The target was a competence protein from Gracilibacillus.

Target sequence: MRNNYRITPDTMAIFPLYDAMYQSSILEYDQIISSEERPIDIIQENCLHYGSSYHGRKVAVQHHLEFRQKIPVPIQPTQNIYTFPTQSTTSFDCIWLFFHAIKYIENKEQQSTITFINGQTVNMETSYYTIQKQYNRTGMVKVLMEQLM

Starting nanobody, numbered sequentially: QVQLVESGGGLVQAGGSLRLSCAASGFTFSNYDDAWFRRAPGKEREFVAAITYYYGLTYYTDSVKGRFTISRDHAKNTVSLQMNSLRPEDTAVYYCARGNIPRRITREEEYDYWGQGTRVTVSA

This is the structural model for those sequences.
């Protein structure tokens, strides 16, 4: 029986896996978890859990901030949980990063290097410009949500 | 027939360093997460460090963070644990373990293959 992964303030990143059973590797502050759910399915189910559909949240962000692609998503603003995709949400390579968990974003050796608040680092194939842009856009979503609440 | 063989243990003074190695052989698949566990005298076996197959994510128990480094050499099919700034409380038998994508990286029951262990003694 598959259990749905619950996004919490400890969730830092959700990575796609290319495995027969496990579809996601989830980086938390204190552990690494493998899940049978695809990253997008985790995002969508957790949106519902926290009170509204992924689609509705995405459309609201687009309405206010005019973002067209790779829309950052407020998961639970009251717990400061905001996430953004590194590329197209339909891509098998899409990673979901959590705004609160990122300490540094650096451009090293033609790769983006992300340092999380627990000291873990990850090298990303997504460009530094794109990751930094998505991070900044997610900050704008956070400000928006704080104004609307 | 799969096998994990640890090496590199020994006696070292506090503040010193050791490098443990774990040679893996006979495995059909390559998508394993690797970990080190340790058992101190009179204690339960505990998680030390792990490295994931996908993305090379590493995780360390708090007591070794900043002092120990786990790494993997794909060409030699080995996993290493560099142990620096050793303390007497690091004295233990160290085991390498391998699991096919553990559901939780720190849980020893998620690891299917184990070495016999290598003894590390850190003297004051």
């Amino acid at each position: 029986m598959r259990n749905n992964y619950r996004i919490t303030p400890d969730t830092m990143a959700i990575f796609p896996l290319y495995d027969a059973m496990y579809q996601s590797s989830i980086l938390e502050y204190d552990q690494i978890i493998s899940s049978e759910e695809r990253p997008i399915d985790i995002i969508q189910e957790n949106c519902l859990h926290y009170g509204s559909s992924y689609h509705g949240r995405k459309v609201a962000v687009q309405h206010h901030l005019e973002f067209r692609q790779k829309i950052p998503v407020p998961i639970q603003p009251t717990q400061n949980i905001y996430t953004f995709p590194t590329q197209s949400t339909t891509s098998f390579d899409c990673i979901w990063l959590f705004f609160h968990a990122i300490k540094y974003i650096e451009n090293k050796e033609q790769q983006s290097t992300i340092t999380f608040i627990n000291g873990q680092t990850v090298n990303m194939e997504t460009s530094y410009y794109t990751i930094q842009k998505q991070y900044n856009r997610t900050g704008m979503v956070k400000v928006l949500m704080e104004q609307l609440m | 027939q799969v096998q994990l063989v640890e090496s590199g243990g020994g006696l070292v003074q506090a503040g010193g360093s050791l490098r443990l190695s774990c040679a893996a052989s006979g495995f059909t698949f390559s998508n394993y997460d690797d970990a080190w566990f340790r058992r101190a005298p009179g204690k339960e076996r505990e998680f030390v460090a792990a490295i994931t197959y996908y993305y090379g994510l590493t995780y360390y128990t708090d007591s070794v963070k900043g002092r120990f480094t786990i790494s993997r050499d794909h060409a030699k099919n080995t996993v290493s644990l560099q142990m620096n700034s050793l303390r007497p409380e690091d004295t233990a038998v160290y085991y390498c373990a391998r699991g096919n994508i553990p559901r939780r990286i720190t849980r020893e029951e998620e690891y299917d293959y184990w070495g016999q262990g290598t003894r590390v003694t850190v003297s004051a």

All structures were predicted, and each change was judged from a computed interface score rather than by experiment.

## Mutant 1

Changing the binder's T to H at position 58 and R to F at position 103 was neutral by the score, so the starting design remained the parent. H58 lost the side-chain hydrogen bond to target Q120, while F103 added packing against target R2 and I33. Both positions kept their backbone hydrogen bonds, which may explain the tolerance.

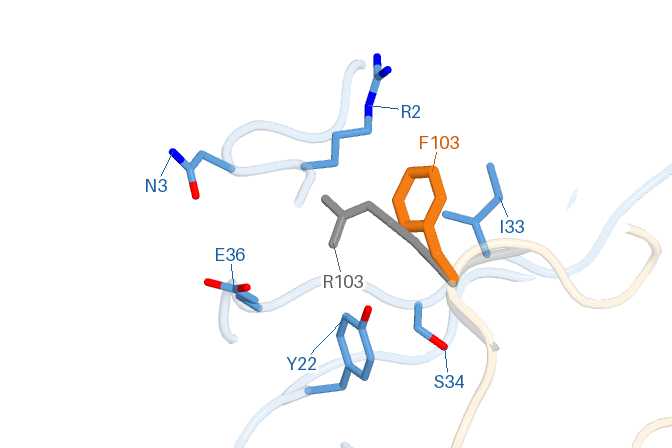
R to F at position 103 beside target R2, I33 and S34, with the old side chain gray, the new orange and the target blue. Throughout, dashed lines are the polar contacts of just the one model drawn; the discussion ignores those that don't recur across predictions.

## Mutant 2

I to H at position 101 with I to M at position 105 was computed to be unfavorable. H101 still lay against target D19 and Y22 and added a hydrogen bond to D19. M105 touched target I32 but lost the main-chain pairing with it, plausibly the costlier difference.

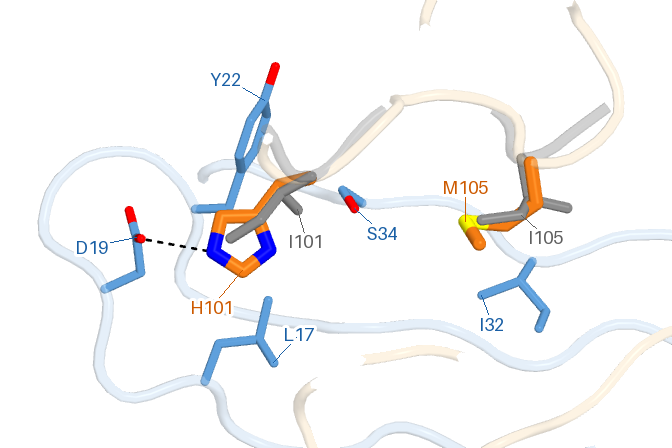
I to H at position 101 and I to M at position 105, with target D19, Y22 and I32.

## Mutant 3

L to M at position 57 and Y to R at position 59 were expected to enhance affinity, and this mutant became the parent. The flexible methionine kept target F15 and I32 and also reached L27 and Q120. R59 hydrogen-bonded to the target backbone at E28 instead of D30, and binder I105 and T106 gained bonds to target Q31. Either change could have been responsible.

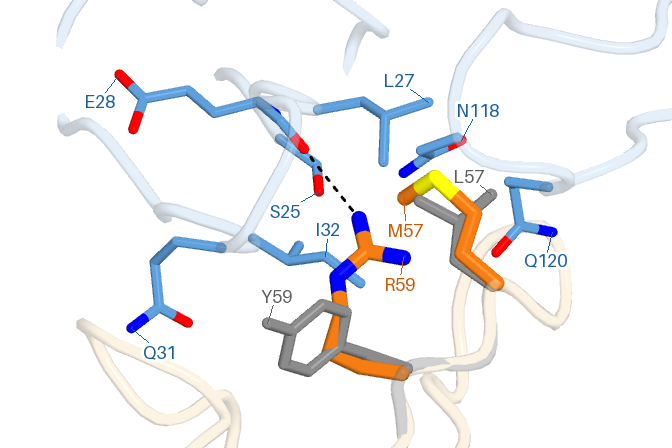
L to M at position 57 and Y to R at position 59, with target L27, E28, I32 and Q120.

## Mutant 4

P to Y at position 102 with R to L at position 104 was far inferior by the score. In the parent, the P102 backbone bonded to target S34, and R104 rested on target Q31. The mutant could not be placed reliably, so crowding by the tyrosine is only a guess.

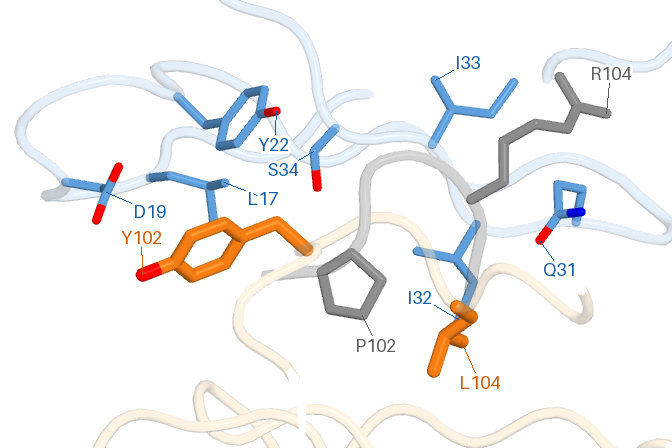
P to Y at position 102 and R to L at position 104, overlaid on the parent's pose near target Q31 and S34.

## Mutant 5

N to I at position 31 and Y to P at position 55 were expected to reduce affinity sharply, and no convincing complex emerged. Binder N31 had only grazed target D19, whereas Y55 had packed against target F15 and bonded to the P16 backbone. Proline has neither aromatic ring nor hydroxyl, making it the likelier cause.

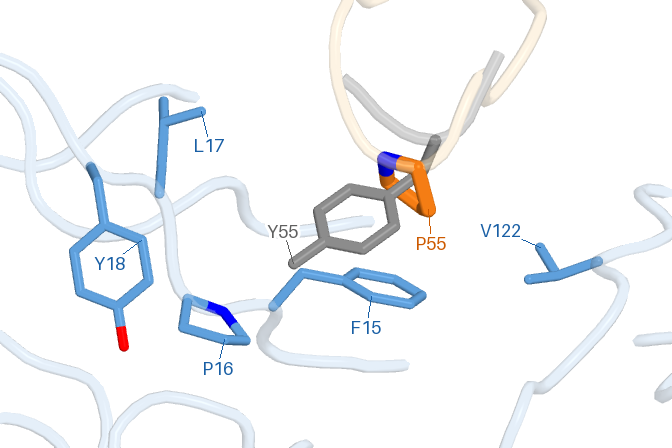
Y to P at position 55, with target F15 and P16.

## Mutant 6

R to H at position 59 with I to H at position 105 left predicted affinity about the same, and the parent stayed. H59 bonded to the target backbone at D30 rather than E28. Bonds from binder positions 105 and 106 to target Q31 disappeared, while R104 gained one. H105 preserved the main-chain pairing with target I32, suggesting that this mattered more than an aliphatic side chain.

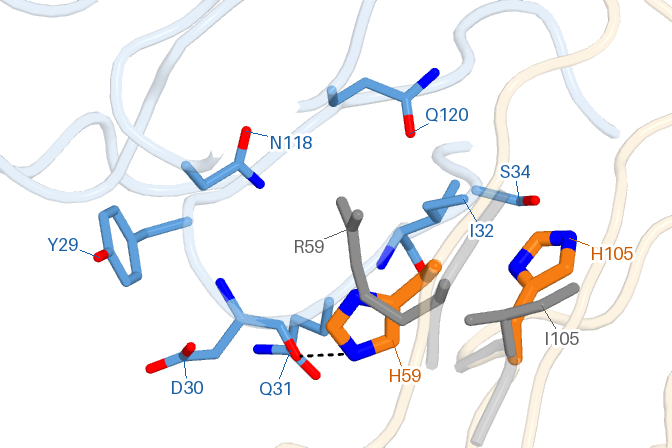
R to H at position 59 and I to H at position 105, with target D30, Q31 and I32.

## Mutant 7

Y to E at position 55 plus R to N at position 104 was computed to be strongly unfavorable. With no dependable pose, the fate of binder position 104 against target Q31 was unclear. Glutamate would put a charge where tyrosine had covered the hydrophobic target F15, probably a poor exchange.

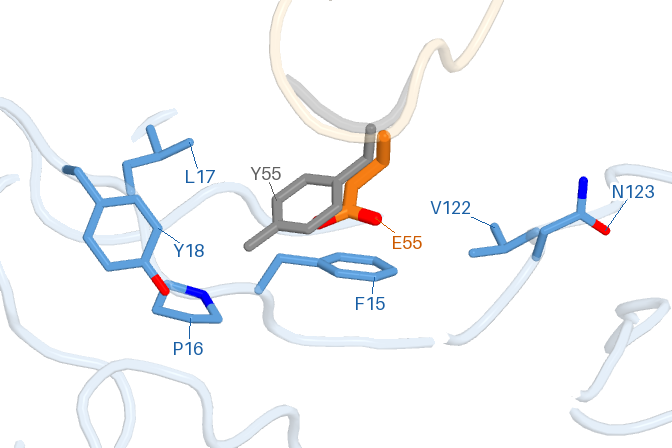
Y to E at position 55, with target F15, P16 and V122.

## Mutant 8

M to S at position 57 and P to Y at position 102 gave a much inferior score and an uncertain placement. Serine seems too small to replace methionine against target F15, L27 and I32. However, Y102 had also featured in mutant 4, so either change might have sufficed.

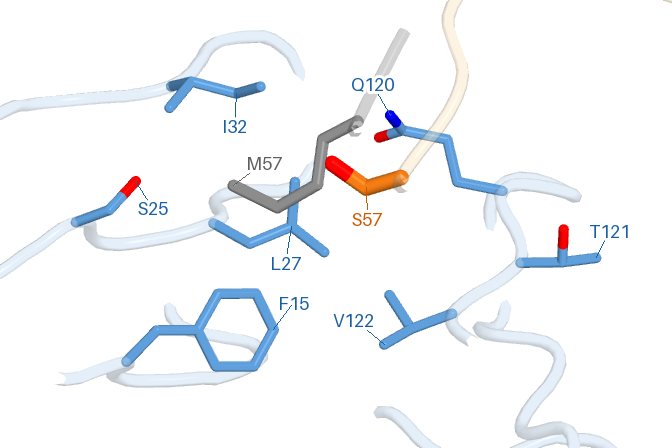
M to S at position 57, with target F15, L27 and I32.

## Mutant 9

With Y to I at position 55 and T to Q at position 106, affinity was expected to fall steeply, and the binding mode was unresolved. Isoleucine is hydrophobic but cannot supply tyrosine's hydrogen bond to target P16. The bonds from binder T106 to target Q31 were also at risk.

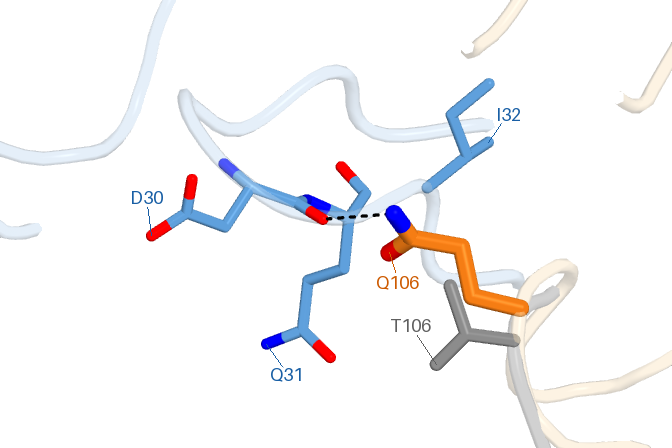
T to Q at position 106, with target D30, Q31 and I32.

## Mutant 10

M to D at position 57 with T to N at position 58 was computed to be highly unfavorable, yielding no trustworthy complex. Binder T58 had held target Q120 through its backbone, which asparagine could also do. Burying aspartate against target F15, L27 and I32 seems the larger problem.

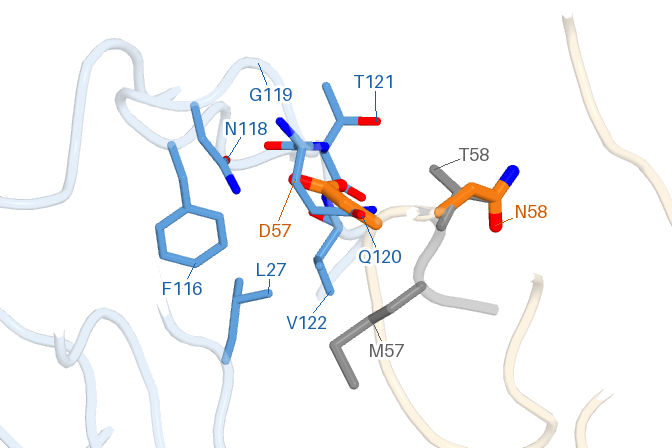
M to D at position 57 and T to N at position 58, overlaid on the parent's pose near target L27 and Q120.

## Mutant 11

M to S at position 57, now with I to E at position 101, was far inferior by the score. No reliable pose was found, but both changes removed nonpolar surface, and E101 would bring a negative charge toward target D19, where isoleucine had packed against it and Y22.

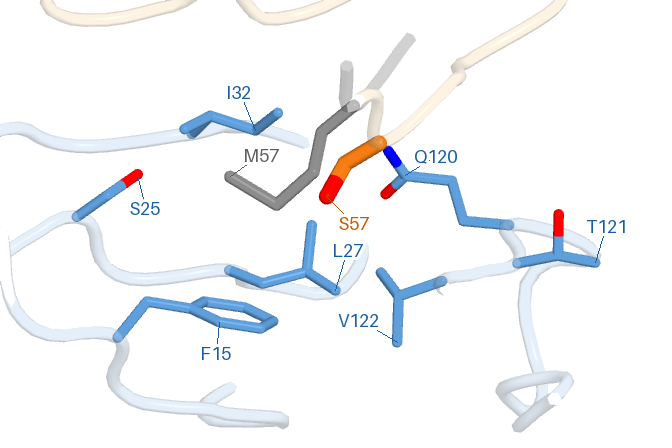
M to S at position 57, with target F15, I32 and Q120.

## Mutant 12

Y to K at position 55 and M to Q at position 57 were expected to reduce affinity greatly. Both original side chains had touched target F15. Making them polar together presumably deprived that ring of its hydrophobic partners, though the model was too uncertain to show it.

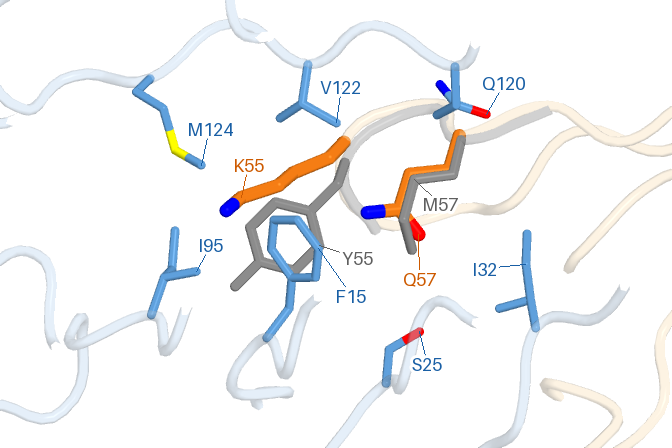
Y to K at position 55 and M to Q at position 57, overlaid on the parent's pose near target F15 and I32.

## Mutant 13

Y to N at position 54 with P to R at position 102 was computed to be very unfavorable, leaving the complex poorly defined. Binder Y54 had lain against target L17 and bonded to the Y18 backbone, a span asparagine probably cannot cover. Arginine may also have disturbed the loop beside target S34.

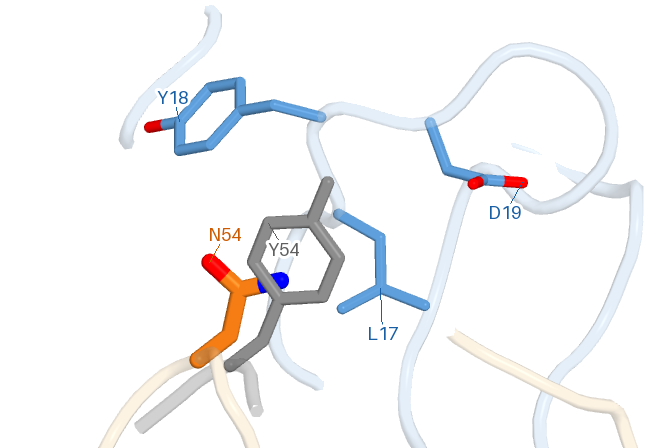
Y to N at position 54, with target L17, Y18 and D19.

## Mutant 14

Changing Y to V at both positions 54 and 55 was much inferior by the score, with no credible placement. Short valines cannot reproduce the tyrosines' hydrogen bonds to the target backbone at Y18 and P16, so hydrophobicity alone appeared insufficient for this pair.

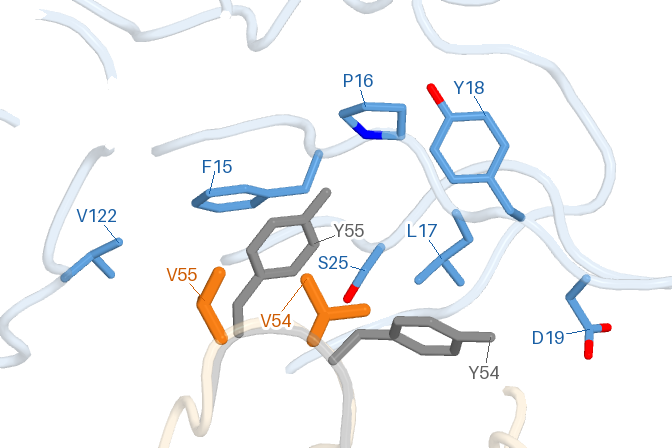
Y to V at positions 54 and 55, with target F15, P16, L17 and Y18.

## Mutant 15

M to L at position 57 and R to N at position 59 were computed to be favorable, replacing mutant 3 as the parent. L57 packed against target F15 and I32, while N59 bonded to the target D30 backbone and touched I32. Binder R104 gained a bond to target Q31, but several other contacts vanished, so contacts do not readily explain the gain. This design differed from the start only at position 59, isolating asparagine as preferable to tyrosine by the score.

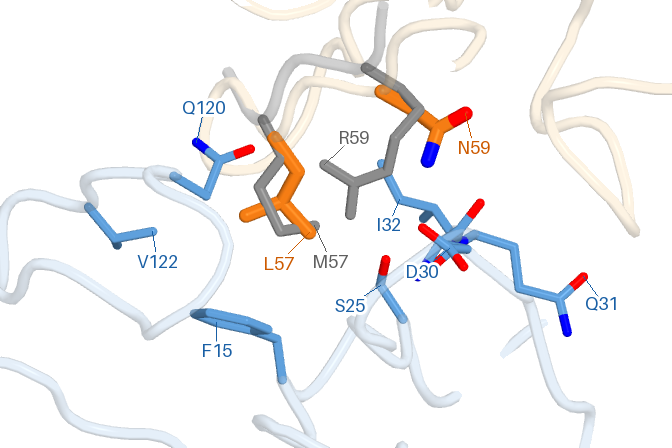
M to L at position 57 and R to N at position 59, with target F15, D30 and I32.

## Mutant 16

N to Y at position 59 with R to L at position 103 was expected to reduce affinity substantially. Yet Y59 kept the bond to target D30, and L103 retained the contacts with target Y22 and S34. The contacts leave the drop unexplained, although the previous comparison suggests that losing asparagine contributed.

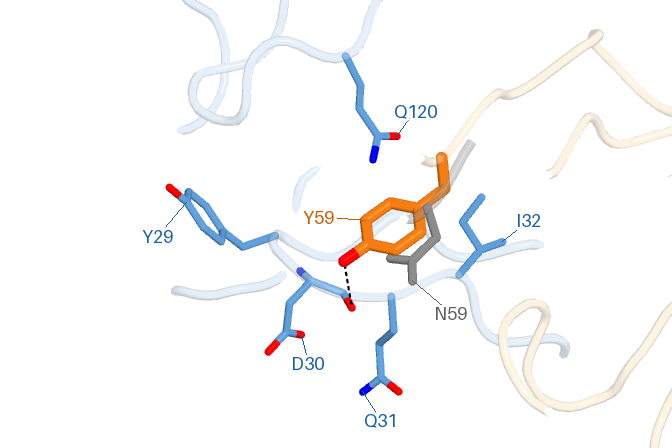
N to Y at position 59, with target D30 and I32.

## Mutant 17

T to Y at position 58 with P to V at position 102 was superior by the score and was carried forward. Y58 kept its backbone bond to target Q120 and traded threonine's side-chain bond for packing on Q120 and a bond to the target T121 backbone. V102 preserved the backbone bond to target S34. Binder Y54 regained its bond to target Y18, and Y55 reached target L17. Neither change was tested alone.

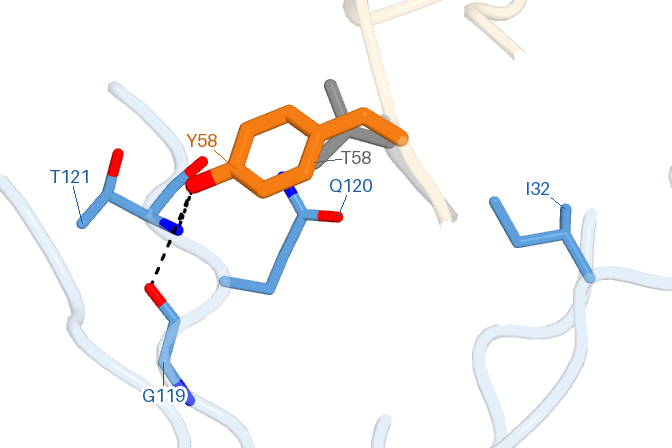
T to Y at position 58, with target Q120 and T121.

## What the predictions favored

Mutant 17 was the best design, far superior to the start by the score, with a confidently predicted interface. It carried T to Y at position 58, Y to N at position 59 and P to V at position 102.

Final sequence: QVQLVESGGGLVQAGGSLRLSCAASGFTFSNYDDAWFRRAPGKEREFVAAITYYYGLYNYTDSVKGRFTISRDHAKNTVSLQMNSLRPEDTAVYYCARGNIVRRITREEEYDYWGQGTRVTVSA

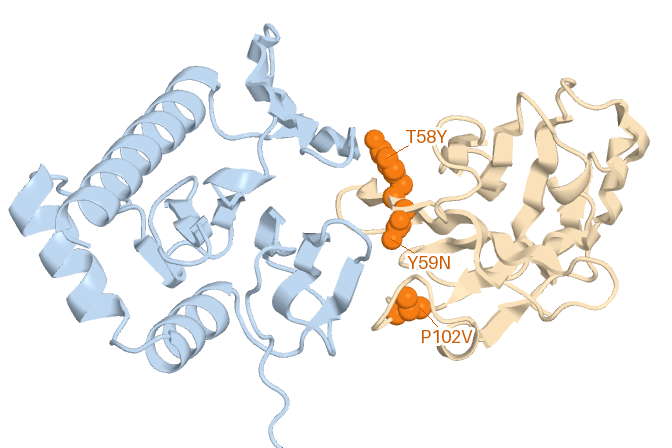
The final complex, with the target pale blue, the binder pale orange and side chains differing from the start as orange spheres.

In the binder's CDR2, the predictions favored tyrosines at 54 and 55, covering target L17 and F15 while bonding to the nearby backbone, and leucine or methionine at 57 against target F15 and I32. Asparagine suited position 59 beside target D30, and tyrosine at 58 fitted against target Q120.

In CDR3, they favored isoleucine at 101 against target D19 and Y22, a compact valine or proline at 102, and intact main-chain pairing from 103 and 105 to target S34 and I32, with some freedom in those two side chains.

Because changes came in pairs, the cautions are inferences: avoid replacing the tyrosines at 54 and 55, putting polar or charged residues at 57, adding bulk at 102, or bringing an acidic side chain toward target D19.